Substitutions in an antibody Fv against a YtxH domain-containing protein

The target is a YtxH domain-containing protein from Candidatus Magasanikbacteria: MGKFNKGVVLGGVLGAALVWLNTTTKGKEYRSKLVDHAAEVYERVKQEVQESGAMEKMNRNKYVALVKKTVDKYAIENDMAQNVKNMLVRLLSSQWTTFKKEIKK

The starting Fv, numbered sequentially along each chain: VH: QVQLQQSAAELARPGASVKMSCKASGYTLLIGKLHWIKQRPGQGLEWIGYIRILSGWAEYNQKFRDKTTLTADKSSSTAYMQLSSLTSEDSAVYYCARLAYYKGGKDYWGQGTLVTVSA VL: QAVVTQESALTTSPGETVTLTCRSSTGAITTSSLVNWVQEKPDHLFTGLIGGMSHRMPGVPARFSGSLIGDKAALTITGAQTEDEAIYFCALLHSGRVVFGGGTKLTVL

Every structure and effect on binding described here comes from computational prediction, not measurement.

The first variant has valine in place of heavy-chain Leu30, which has no lasting target contact, and proline in place of heavy-chain Gly32, which grazes target Glu40. Which way does affinity shift?

Prediction: Sharply downward. No reliable bound arrangement emerges. Proline may restrict a loop that needs glycine's flexibility, though valine could share the blame. The starting design remains the current lead.

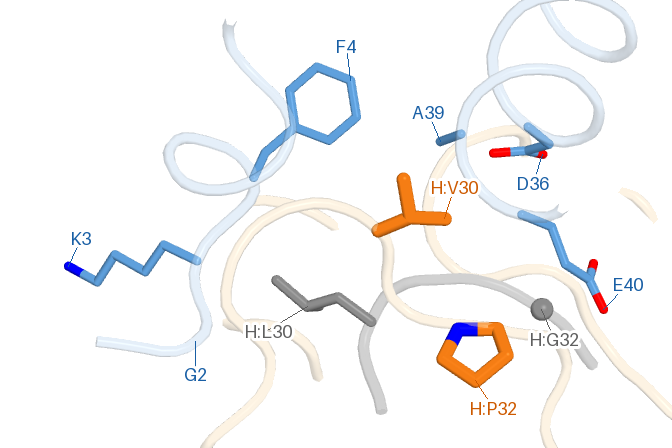
Heavy-chain Val30 and Pro32 overlaid on the earlier pose near target Asp36, Ala39 and Glu40, with old side chains gray, new ones orange and target residues blue. Dashes in these pictures mark polar contacts in a single prediction; the text goes by what most predictions agree on, which may be fewer bonds.

Heavy-chain Arg52 forms a salt bridge with target Glu40, hydrogen-bonds to Tyr74 and touches Asp36, while heavy-chain Tyr102 rests against target Arg44. Does lysine in place of Arg52, with leucine in place of Tyr102, improve binding, or is it a liability?

Prediction: A serious liability. The antibody cannot be placed with confidence. Lysine may be unable to reach as many partners as arginine's broad guanidinium group, and leucine offers target Arg44 no aromatic face.

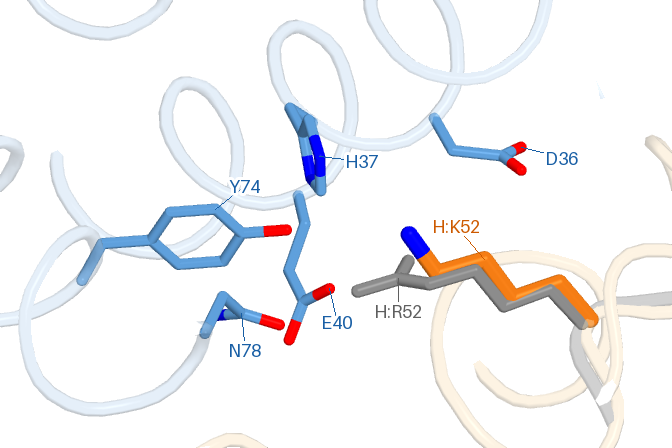
Lysine in place of heavy-chain Arg52, overlaid on the earlier pose near target Asp36, Glu40 and Tyr74.

What is the net effect of histidine in place of both heavy-chain Thr28, which has no steady partner, and heavy-chain Tyr101, which lies against target Glu77?

Prediction: Essentially none, so the current lead stays. His28 brushes target Gln47, and His101 keeps the Glu77 contact and adds a hydrogen bond. Heavy-chain Arg52 gains a salt bridge to target Asp36, but heavy-chain Tyr27 leaves target Glu43, so gains and losses may cancel.

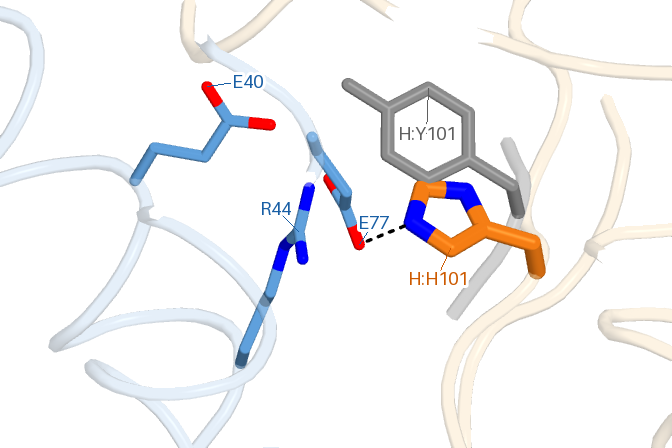
Histidine in place of heavy-chain Tyr101, with target Glu40, Arg44 and Glu77.

Now take tryptophan in place of heavy-chain Tyr102, which contacts target Arg44, and arginine in place of light-chain Gly96, whose backbone hydrogen-bonds to that of target Glu77. Where does this variant stand relative to the current lead?

Prediction: Far ahead, and it becomes the current lead. Trp102 stays against target Arg44 and hydrogen-bonds to Gln47, as heavy-chain Thr28 now does too. Arg96 lies along target Asn78 and Asp79, forming a salt bridge with the latter. A larger ring beside arginine and a positive charge beside aspartate both plausibly help, but their shares cannot be separated.

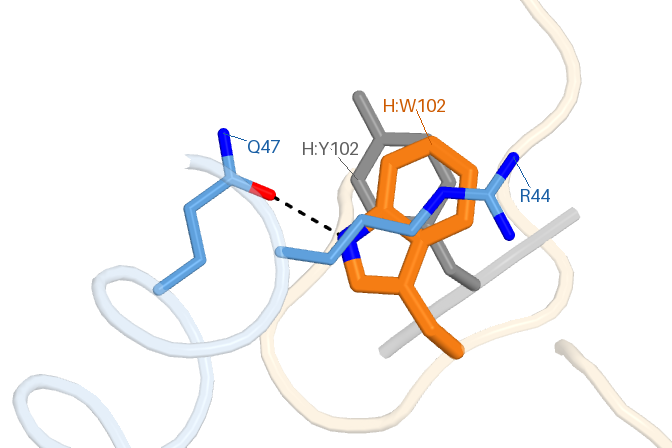
Tryptophan in place of heavy-chain Tyr102, with target Arg44 and Gln47.

Heavy-chain Tyr101 now only skims target Glu77, and heavy-chain Gly105 skims target Gln47. What's the verdict on methionine in place of Tyr101 and glutamine in place of Gly105?

Prediction: Unfavourable, with weaker binding expected. Met101 settles against target Glu77, while Gln105 still hardly reaches Gln47. The antibody shifts, and heavy-chain Thr28, Lys33 and Lys103 lose interactions with target Gln47, Glu77 and Glu48, respectively. These losses may outweigh new contacts at target Asp36 and Asn78.

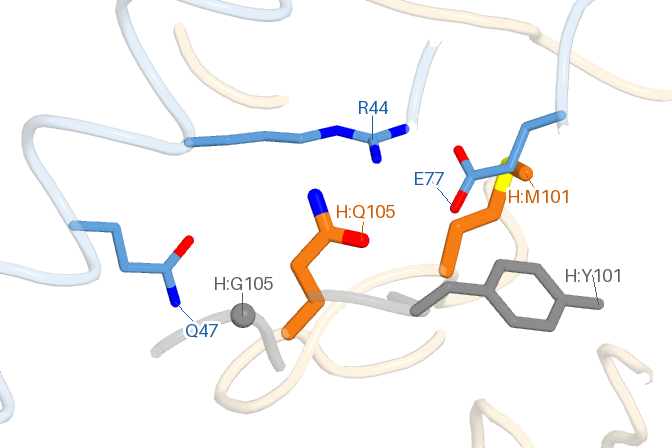
Heavy-chain Met101 and Gln105, with target Arg44, Gln47 and Glu77.

Heavy-chain Lys33 forms a salt bridge with target Glu77 and hydrogen-bonds to its backbone and to Asn78. Heavy-chain Arg52 engages target Glu40, Tyr74 and Asn78. Which direction does binding move with arginine in place of this lysine and lysine in place of this arginine?

Prediction: Steeply downward, with no dependable model of the complex. Both charges are preserved, which suggests that side-chain shape and hydrogen-bond geometry matter at one or both positions.

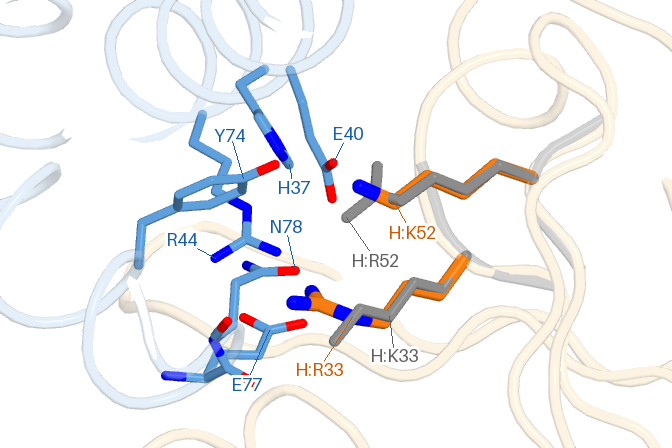
Heavy-chain Arg33 and Lys52 overlaid on the earlier pose near target Glu40, Tyr74, Glu77 and Asn78.

Consider leucine in place of heavy-chain Ser55, which lightly touches target Asp36, and glycine in place of light-chain Leu34, which leans on target Glu77. In which direction does affinity shift?

Prediction: Downward; affinity likely drops. The antibody sits differently, with Leu55 against target Val35 and Gly34 out of steady contact. Glycine removes a packing surface, and nonpolar leucine is a poor partner for aspartate, so either could unsettle the earlier fit.

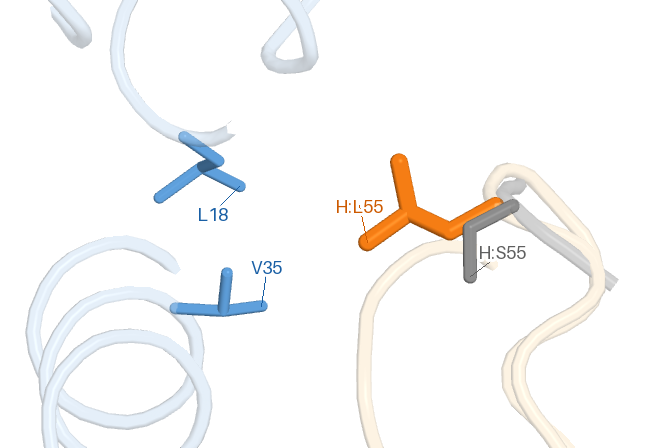
Leucine in place of heavy-chain Ser55 near target Leu18 and Val35, with the old binder overlaid on the new pose.

Suppose we put threonine in place of heavy-chain Ser55, at the edge of target Asp36, and arginine in place of heavy-chain Lys103, which contacts target Glu48. Is this an improvement or a liability?

Prediction: A major liability. No trustworthy pose is found, so contacts cannot explain why such conservative substitutions cost so much.

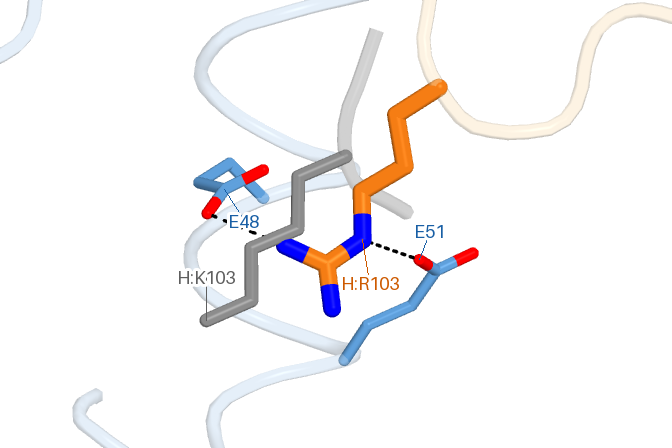
Arginine in place of heavy-chain Lys103, with target Glu48 and Glu51.

Heavy-chain Ile53 makes no regular target contact, and heavy-chain Tyr101 just reaches target Glu77. What is the net effect of leucine in place of Ile53 and phenylalanine in place of Tyr101?

Prediction: A net gain in binding, and both substitutions join the current lead. Neither new residue holds on to the target. The pose shifts so that heavy-chain Tyr27 hydrogen-bonds to target Glu43 and heavy-chain Ile31 moves from target Glu43 to Ala39 and Glu40. Heavy-chain Thr28 loses its hydrogen bond and heavy-chain Lys33 its salt bridge. The benefit seems indirect, perhaps through loop shape.

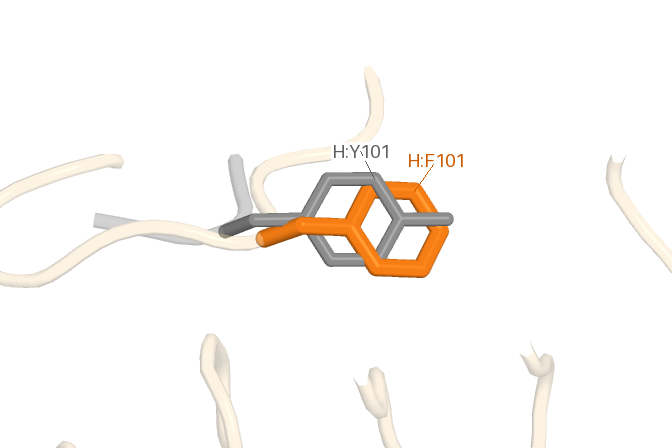
Phenylalanine in place of heavy-chain Tyr101, with the old binder overlaid on the new pose.

Light-chain Leu34 contacts target Ile76 and Glu77, and light-chain Leu93 meets the same glutamate. With isoleucine in place of Leu34 and tyrosine in place of Leu93, where does the variant stand?

Prediction: Behind the current lead. Tyr93 adds a hydrogen bond to target Glu77, but Ile34 lacks the Ile76 contact, and in the shifted pose heavy-chain Tyr27 loses its bond to target Glu43. The altered branching or extra bulk may fit poorly here, despite new contacts elsewhere.

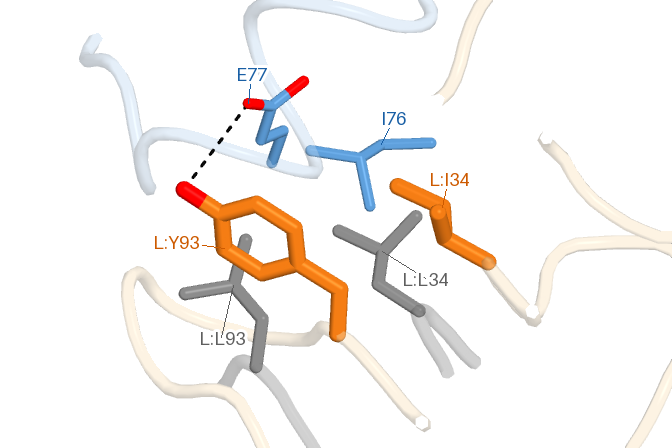
Light-chain Ile34 and Tyr93, with target Ile76 and Glu77.

Heavy-chain Gly32 grazes target Asp36 and Glu40, while heavy-chain Arg52 forms salt bridges with both and hydrogen-bonds to target Tyr74 and Asn78. What's the verdict on lysine in place of both Gly32 and Arg52?

Prediction: Strongly unfavourable, with no convincing bound structure. Extra positive charge beside an acidic patch is apparently not enough. Every variant with Lys52 has fared this badly, which implicates the loss of arginine, although it never comes alone.

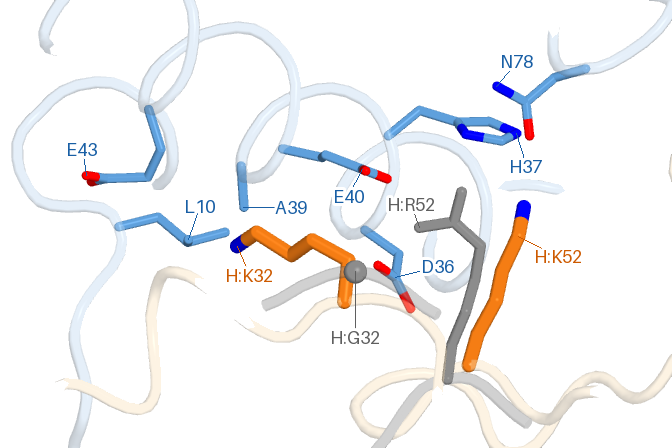
Heavy-chain Lys32 and Lys52 overlaid on the earlier pose near target Asp36, Glu40 and Asn78.

Which direction does binding move with isoleucine in place of heavy-chain Leu30, which has no steady partner, and glycine in place of light-chain Leu93, which rests on target Glu77?

Prediction: It stays about flat, and the current lead is kept. Neither new residue makes lasting contact. The antibody shifts, with heavy-chain Thr28 and Lys33 regaining their bonds to target Gln47 and Glu77 as other contacts lapse. The Leu93 side chain therefore looks dispensable.

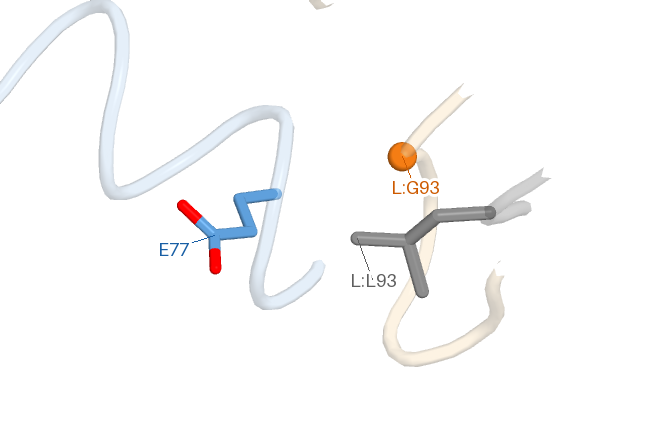
Glycine in place of light-chain Leu93, with target Glu77.

Take proline in place of heavy-chain Gly32, which brushes target Asp36 and Glu40, and isoleucine in place of heavy-chain Leu54, which brushes target Asp36 and Ala39. Which way does affinity shift?

Prediction: Downward. Pro32 presses on target Glu40, and Ile54 on target Val35 and Asp36. The pose shifts and new salt bridges form, but heavy-chain Ile31 leaves target Ala39 and Glu40, and heavy-chain Lys33 loses its bond to target Asn78. As before, the loop may need glycine's small size or flexibility.

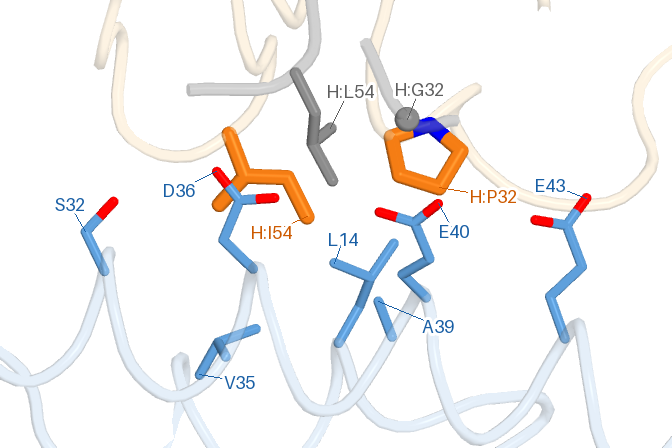
Heavy-chain Pro32 and Ile54, with target Val35, Asp36, Ala39 and Glu40.

Heavy-chain Tyr27 lies against target Glu43 and hydrogen-bonds to it, while light-chain Ser95 skims target Asp79. Does serine in place of Tyr27, with asparagine in place of Ser95, improve binding, or is it a liability?

Prediction: It's a liability. Neither new residue keeps a steady contact, although heavy-chain Ile31 picks up target Glu43. Serine is probably too short to do tyrosine's job, and the asparagine may also contribute.

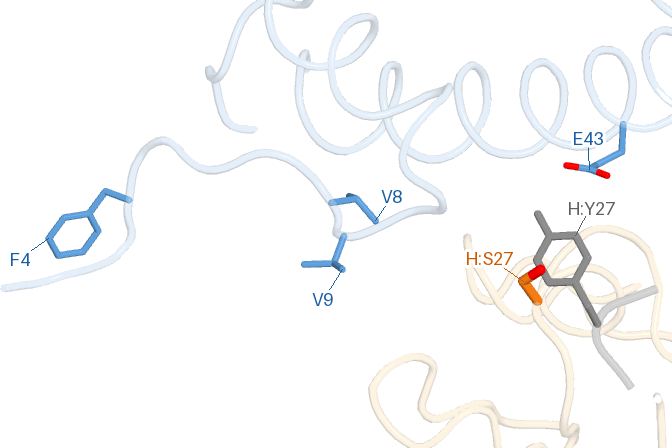
Serine in place of heavy-chain Tyr27, with target Phe4, Val8, Val9 and Glu43.

What is the net effect of phenylalanine in place of heavy-chain Leu30, still without a regular contact, and alanine in place of light-chain Leu93, which sits against target Glu77?

Prediction: A net gain, making this the current lead. Phe30 has no stable target contact, and Ala93 only grazes Glu77. Heavy-chain Ile31, Lys33 and Trp102 regain interactions with target Glu43, Glu77 and Gln47, respectively, while heavy-chain Tyr27 loses its hydrogen bond. Less bulk may give Glu77 room to pair with the lysine, but the Gly93 variant restores that bridge without a gain, so the contacts are only a partial explanation.

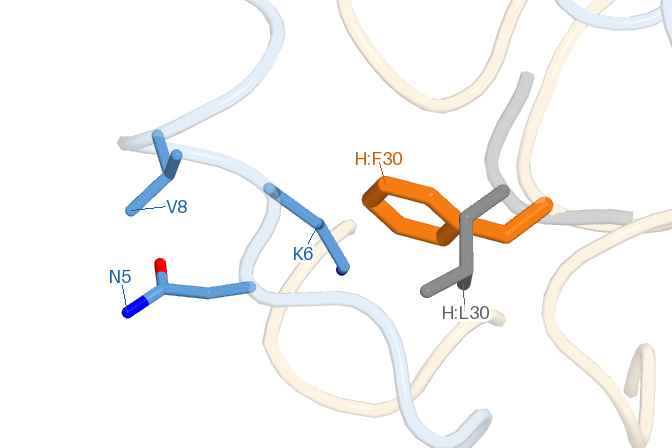
Phenylalanine in place of heavy-chain Leu30, with target Asn5, Lys6 and Val8.

This variant is the best overall, with a confidently modelled interface and far better predicted binding than the start. It carries heavy-chain Phe30, Leu53, Phe101 and Trp102 with light-chain Ala93 and Arg96: VH: QVQLQQSAAELARPGASVKMSCKASGYTLFIGKLHWIKQRPGQGLEWIGYIRLLSGWAEYNQKFRDKTTLTADKSSSTAYMQLSSLTSEDSAVYYCARLAFWKGGKDYWGQGTLVTVSA VL: QAVVTQESALTTSPGETVTLTCRSSTGAITTSSLVNWVQEKPDHLFTGLIGGMSHRMPGVPARFSGSLIGDKAALTITGAQTEDEAIYFCALAHSRRVVFGGGTKLTVL

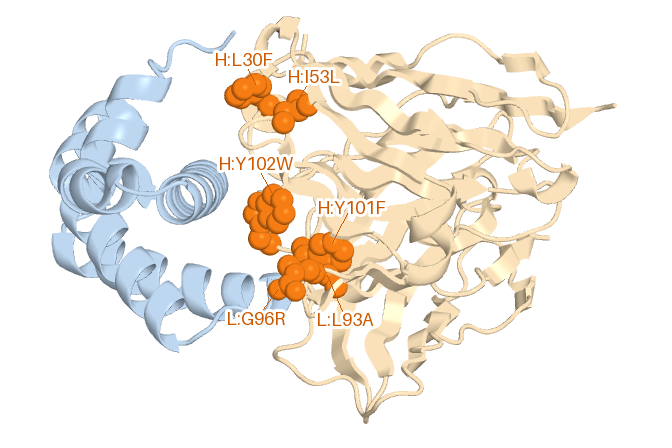
The final complex, with the target pale blue, the binder pale orange and side chains that differ from the start as orange spheres.

So what does this target want from a binder? The predictions favour precisely placed positive side chains against its acidic, largely helical surface. Heavy-chain Arg52 ties together target Asp36, Glu40, Tyr74 and Asn78, heavy-chain Lys33 serves target Glu77 and Asn78, and light-chain Arg96 pairs with target Asp79.

Around these charges, they favour aromatic and aliphatic packing: heavy-chain Trp102 at target Arg44 and Gln47, heavy-chain Tyr27 and Ile31 at target Glu43, and light-chain Leu34 at target Ile76 and Glu77. Heavy-chain Trp57, never varied, covers target Lys33 and His37. Small residues appear to suit heavy-chain positions 32 and 55 and light-chain position 93.

Since the substitutions come in pairs, each warning is an inference. The predictions argue against exchanging arginine and lysine at heavy-chain positions 33, 52 and 103, enlarging heavy-chain Gly32 or Ser55, and trimming heavy-chain Tyr27 or light-chain Leu34. They favour a new contact when the surrounding network of salt bridges, hydrogen bonds and packing largely survives it.